The target was a bacterial PTS EIIA type-2 domain-containing protein.

Target sequence: MKYKTVKLKSKNKTKIIKELVTASSIKKEYKGNVINDIIAFEKRFNKSLWDDYVIFRYISDKIKESEVIFGFSEEGVKYNYYDDELKHIFLLILVGNDCKEVVELITFYKKLLSDEEVINYIIENKGENIFEDRFLFKPEEIKK

Starting nanobody, numbered sequentially along the chain: EVQLVESGGGLVQAGGSLRLSCVASGITIAKDTLAWYRQPPGNERDWVATIRRDGTRYADSVKGRFTVSRDNAKNTLYLQMNSLEPEDTATYYCWDNLYEIWGQGTLVTVSS

All structures and binding outcomes described here were computed rather than measured.

In round 1, lysine in place of Gly55 made for a better predicted binder. This CDR2 glycine had only grazed target Trp50, whereas the lysine packed against it, probably by offering its long aliphatic stem to the ring. Binder Thr33 also gained a hydrogen bond to target Asp51, while binder Asn97 lost one to target Lys110. The mutant became the template.

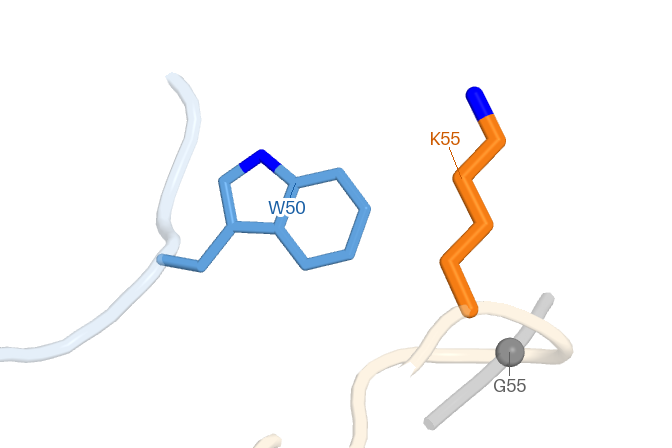
Lysine (orange) in place of Gly55 (gray), with target Trp50 (blue). Only one of the repeated predictions is pictured each time, with dashes for its possible hydrogen bonds; a bond that most other predictions lack is treated as absent in the text.

In round 2, the predicted outcome of phenylalanine in place of Thr56 was no real change in binding. Both residues made only marginal contact with target Trp50, suggesting that this CDR2 position was poorly placed to use an aromatic ring. The template was retained.

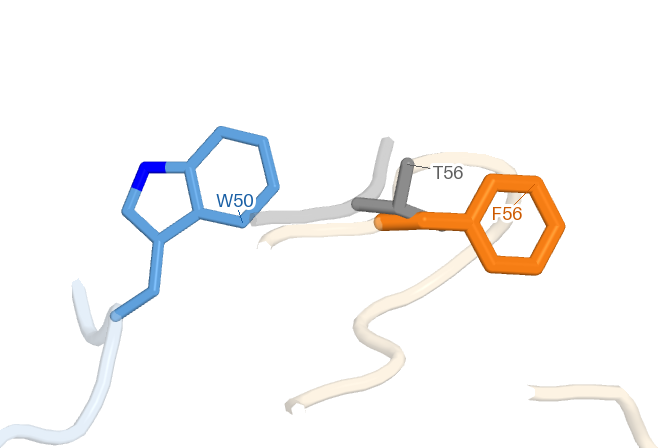
Phenylalanine in place of Thr56, with target Trp50.

In round 3, serine in place of Thr33 left predicted binding essentially untouched. Serine preserved the hydrogen bond from this CDR1 position to target Asp51, so the threonine methyl group seemed dispensable in this pose. A new salt bridge between binder Lys55 and target Glu85 brought no clear benefit, and the mutation was not kept.

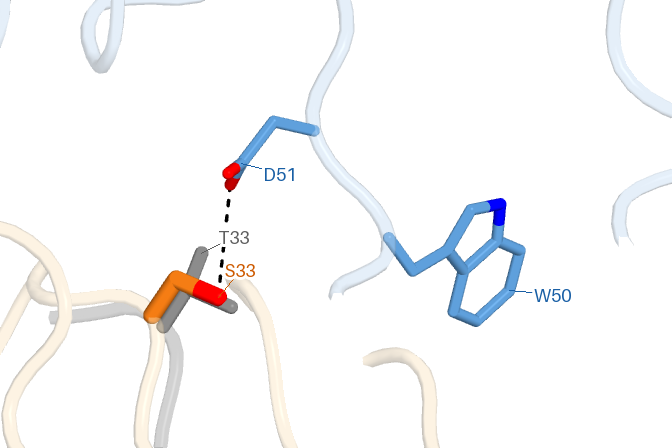
Serine in place of Thr33, with target Trp50 and Asp51.

In round 4, after lysine was put in place of Tyr99, the binder was predicted to bind more loosely. The CDR3 tyrosine had brushed target Lys111, and the lysine brushed target Thr107 instead. Binder Leu98 lost its packing on target Lys111, and binder Arg53 lost contact with target Ser114 and Glu116. These losses apparently outweighed gains elsewhere, including a salt bridge from binder Glu44 to target Arg44. Tyr99 was retained.

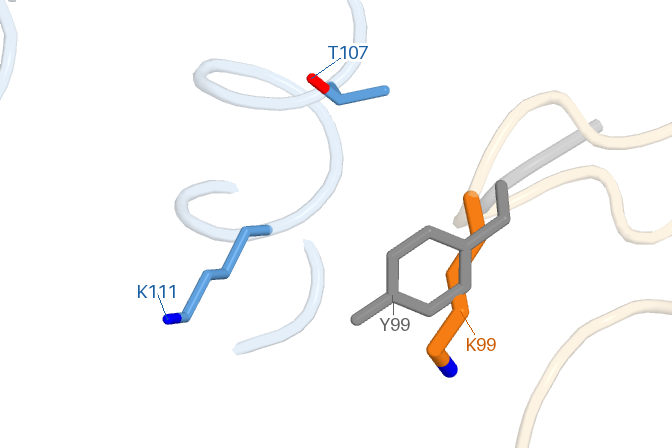
Lysine in place of Tyr99, with target Thr107 and Lys111.

In round 5, with phenylalanine in place of Asn97, the binder appeared in the model to bind less tightly. The ring packed on target Ser48 and Leu49, and the CDR3 backbone kept its hydrogen bond to target Lys110, but the asparagine's hydrogen bond to target Asp51 disappeared. A polar partner probably suited that carboxylate better, even though binder Arg52 now formed a salt bridge with it. The mutation was discarded.

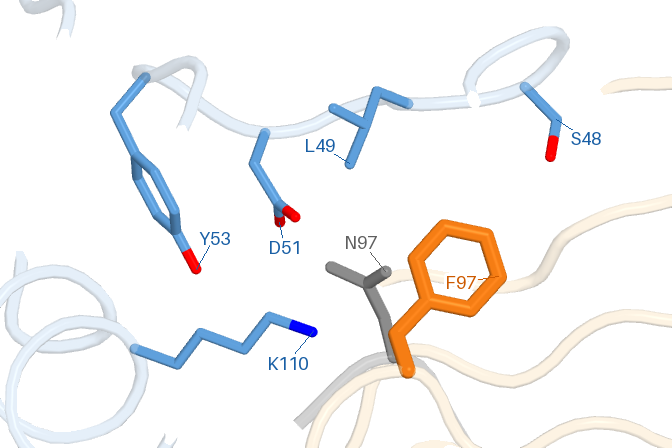
Phenylalanine in place of Asn97, with target Ser48, Leu49, Asp51, Tyr53 and Lys110.

In round 6, carrying aspartate in place of Tyr99, the binder was predicted to bind worse than the template. Light contact again moved from target Lys111 to Thr107, and binder Asn97 regained a hydrogen bond to target Lys110. These contacts did not explain the decline, but losses with either charge suggested that the neutral aromatic ring mattered. The template stood.

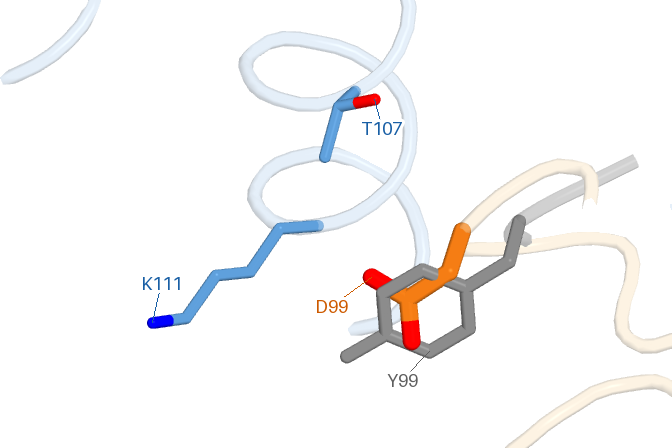
Aspartate in place of Tyr99, with target Thr107 and Lys111.

In round 7, proline in place of Tyr99 made for a far worse predicted binder and was rejected. No reliable complex was obtained, so its contacts could not be assessed. Besides removing the aromatic ring near target Lys111, proline may have constrained the CDR3 backbone between two interface residues.

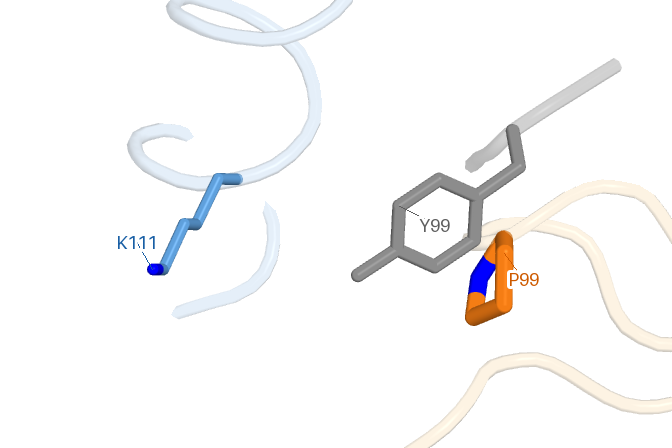
Proline in place of Tyr99, with target Lys111.

In round 8, the predicted outcome of aspartate in place of Glu100 was a large loss of binding. The CDR3 glutamate had formed salt bridges with target Arg57 and Lys110, whereas the mutant could not be placed on the target with confidence. Aspartate has the same charge but is one methylene shorter, which may have left those partners out of reach. Glu100 was retained.

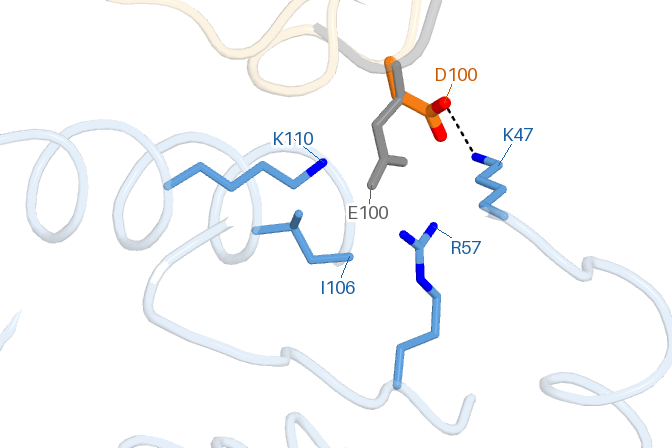
Aspartate in place of Glu100, with target Lys47, Arg57, Ile106 and Lys110.

In round 9, tyrosine in place of Thr56 left modelled binding about where it had been. Like threonine and phenylalanine, it only skirted target Trp50, and its hydroxyl found no partner. Binder Asn97 recovered its hydrogen bond to target Lys110 without evident benefit. The template was unchanged.

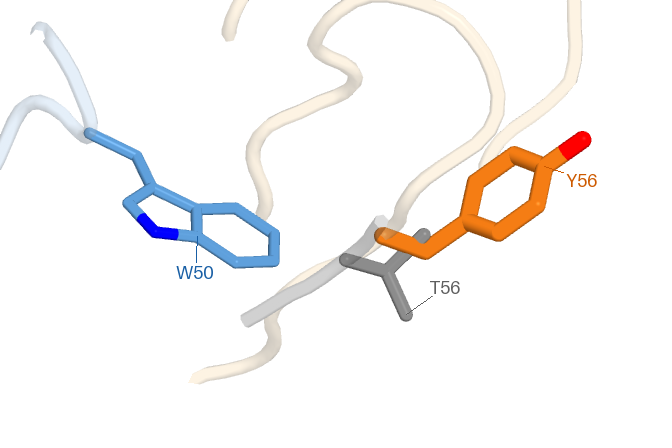
Tyrosine in place of Thr56, with target Trp50.

In round 10, after methionine was put in place of Glu100, the binder was expected to bind much more loosely. No credible binding arrangement emerged. Methionine is long enough but cannot form salt bridges with target Arg57 and Lys110, suggesting that reach without charge was insufficient. The mutation was dropped.

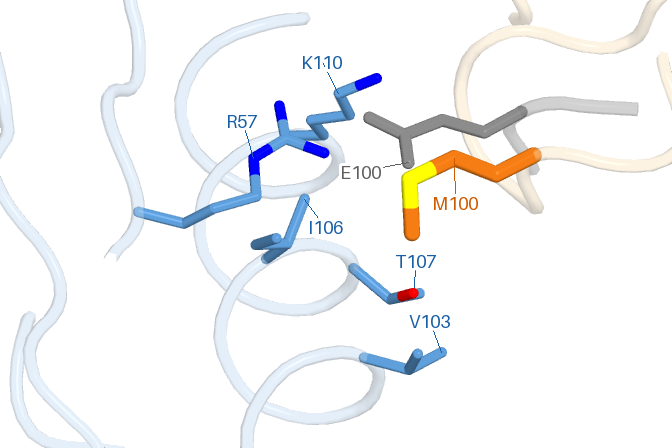
Methionine in place of Glu100, with target Arg57, Val103, Ile106, Thr107 and Lys110.

In round 11, with arginine in place of Lys55, the binder appeared in the model to bind just as tightly. Arginine packed on target Trp50 as lysine had, consistent with either long, basic side chain serving here. Lys55 remained in the template.

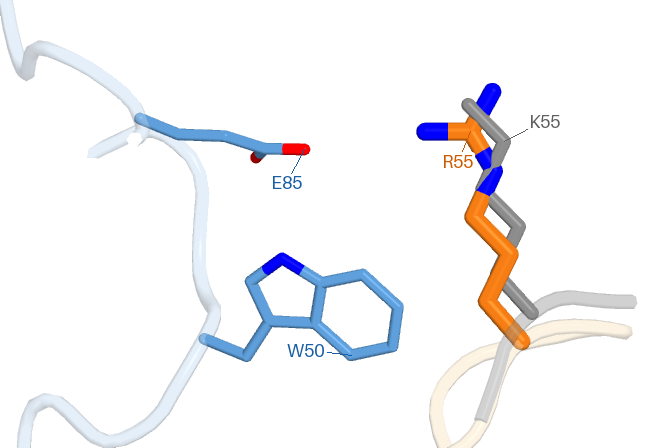
Arginine in place of Lys55, with target Trp50 and Glu85.

In round 12, carrying leucine in place of Glu100, the binder was predicted to bind far worse than the template. Its position on the target was again uncertain. Together with aspartate and methionine, leucine suggested that target Arg57 and Lys110 called for both the charge and the length of glutamate, which was kept.

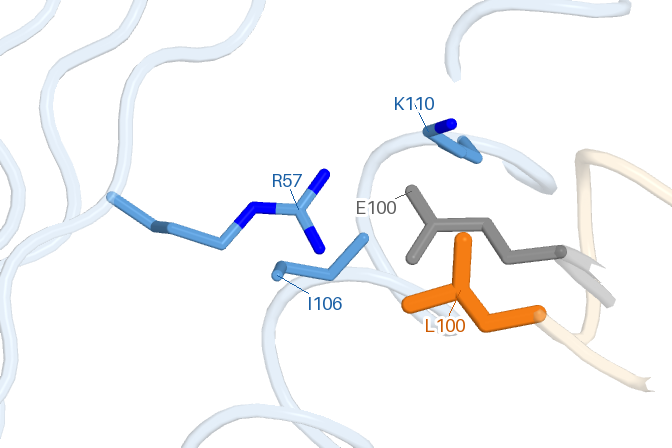
Leucine in place of Glu100, with target Arg57, Ile106 and Lys110.

In round 13, methionine in place of the binder's Arg57 made for a far better predicted binder. The CDR2 arginine had packed on target Trp50 and Asp83 and formed a salt bridge with the latter. Methionine kept only the packing on Asp83, and the pose shifted. Binder Thr33 and framework Tyr37 now packed on target Trp50, with Tyr37 also hydrogen-bonding to it. Binder Arg52 and Lys55 left that ring, and Arg52 lost its salt bridge to target Asp52. The gain probably arose because the smaller, neutral side chain let Trp50 settle against a different part of the binder. This mutant became the template.

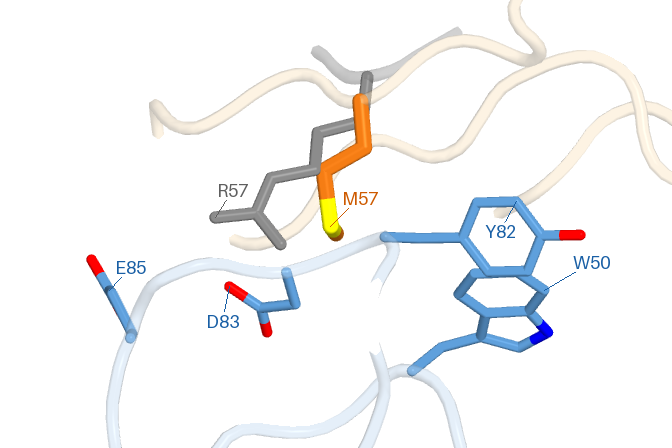
Methionine in place of binder Arg57, with target Trp50, Tyr82, Asp83 and Glu85.

In round 14, the predicted outcome of asparagine in place of Arg52 was a large loss of binding. In the shifted pose, this CDR2 arginine had formed salt bridges with target Asp83 and Glu85, packed on Asp51 and Asp52, and hydrogen-bonded to the Trp50 backbone. The short, neutral asparagine kept only the hydrogen bond, a likely poor match for so acidic a patch. Binder Thr33 and Tyr37 also lost hold of target Trp50, although binder Met57 gained packing on it and on target Tyr82. Arg52 was retained.

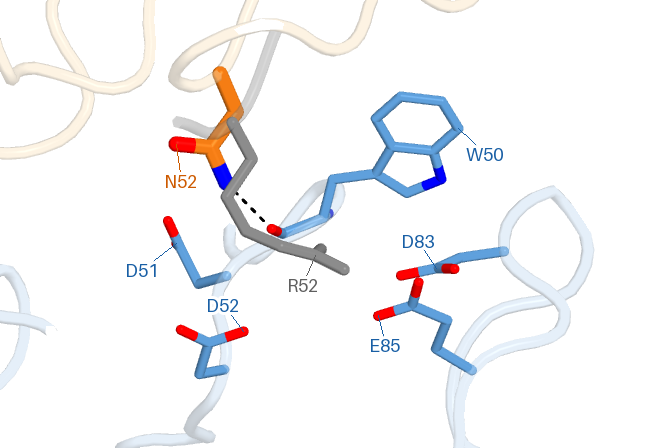
Asparagine in place of Arg52, with target Trp50, Asp51, Asp52, Asp83 and Glu85.

In round 15, lysine in place of Arg52 severely compromised predicted binding. Lysine kept the backbone hydrogen bond to target Trp50, packed on that residue and formed salt bridges with target Asp52 and Glu85, but not Asp83. Binder Thr33 and Arg53 lost hydrogen bonds to target Asp51 and Leu113, respectively, and binder Tyr37 no longer packed on Trp50. Charge alone thus seemed insufficient, and arginine's broad guanidinium group may have held the surrounding network together. The mutation was rejected.

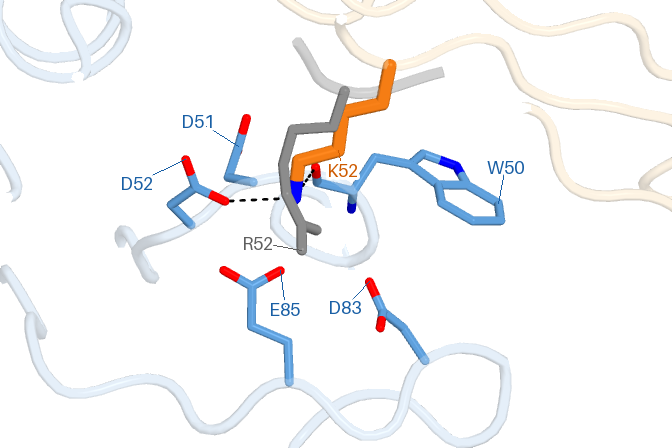
Lysine in place of Arg52, with target Trp50, Asp51, Asp52, Asp83 and Glu85.

In round 16, after threonine was put in place of Lys31, the binder was predicted to bind much more loosely. The CDR1 lysine had formed a salt bridge with target Asp115, whereas the short, uncharged threonine made no lasting contact. Binder Tyr37 also lost both its interactions with target Trp50, despite new contacts to that residue from binder Thr50 and Arg52. The salt bridge may therefore have helped anchor the pose, and Lys31 was kept.

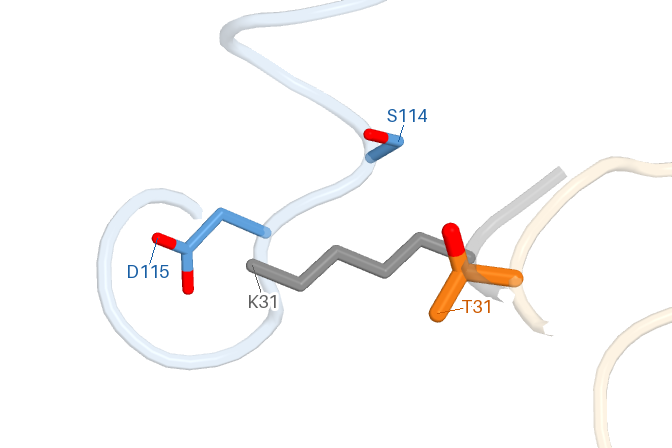
Threonine in place of Lys31, with target Ser114 and Asp115.

The best design was that of round 13, with lysine in place of Gly55 and methionine in place of Arg57. It was predicted to bind far better than the starting nanobody, through a confidently modelled interface.

Final sequence: EVQLVESGGGLVQAGGSLRLSCVASGITIAKDTLAWYRQPPGNERDWVATIRRDKTMYADSVKGRFTVSRDNAKNTLYLQMNSLEPEDTATYYCWDNLYEIWGQGTLVTVSS

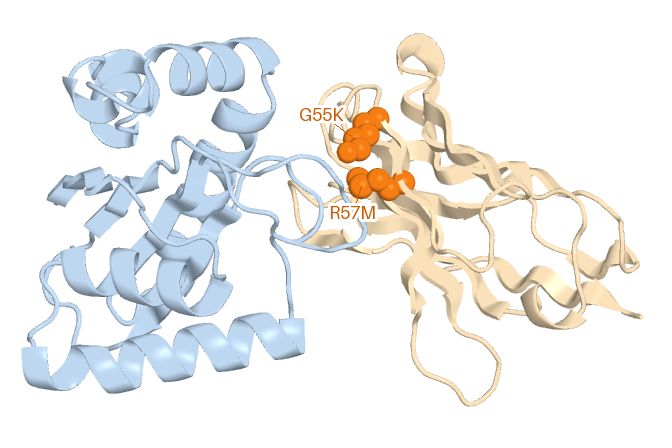
The whole final complex, with the target in pale blue, the binder in pale orange and the side chains that differ from the start as orange spheres.

Overall, the predictions favored a binder that surrounded target Trp50 and matched the charges on either side of it. Binder Thr33, Tyr37, Trp47, Thr50 and Asn97 enclosed the ring, in an arrangement reached with methionine rather than arginine at binder position 57. The target's acidic loops favored long, basic side chains: binder Arg52 against Asp83 and Glu85, Lys55 against Asp83, Asp84 and Glu85, Arg53 against Asp52, and Lys31 against Asp115. Target Asp51 took hydrogen bonds from binder Thr33 and Asn97. The basic patch of target Lys47, Arg57 and Lys110 favored glutamate at binder position 100, while binder Leu98 and Tyr99 packed along the helix bearing Thr107, Lys110 and Lys111.

Before the pose shifted, serine at binder position 33, arginine at 55 and aromatic residues at 56 were tolerated without predicted gain. The predictions disfavored phenylalanine at 97, charged residues or proline at 99, and shortening or neutralizing the side chains at 31, 52 and 100, including the seemingly conservative lysine in place of Arg52 and aspartate in place of Glu100.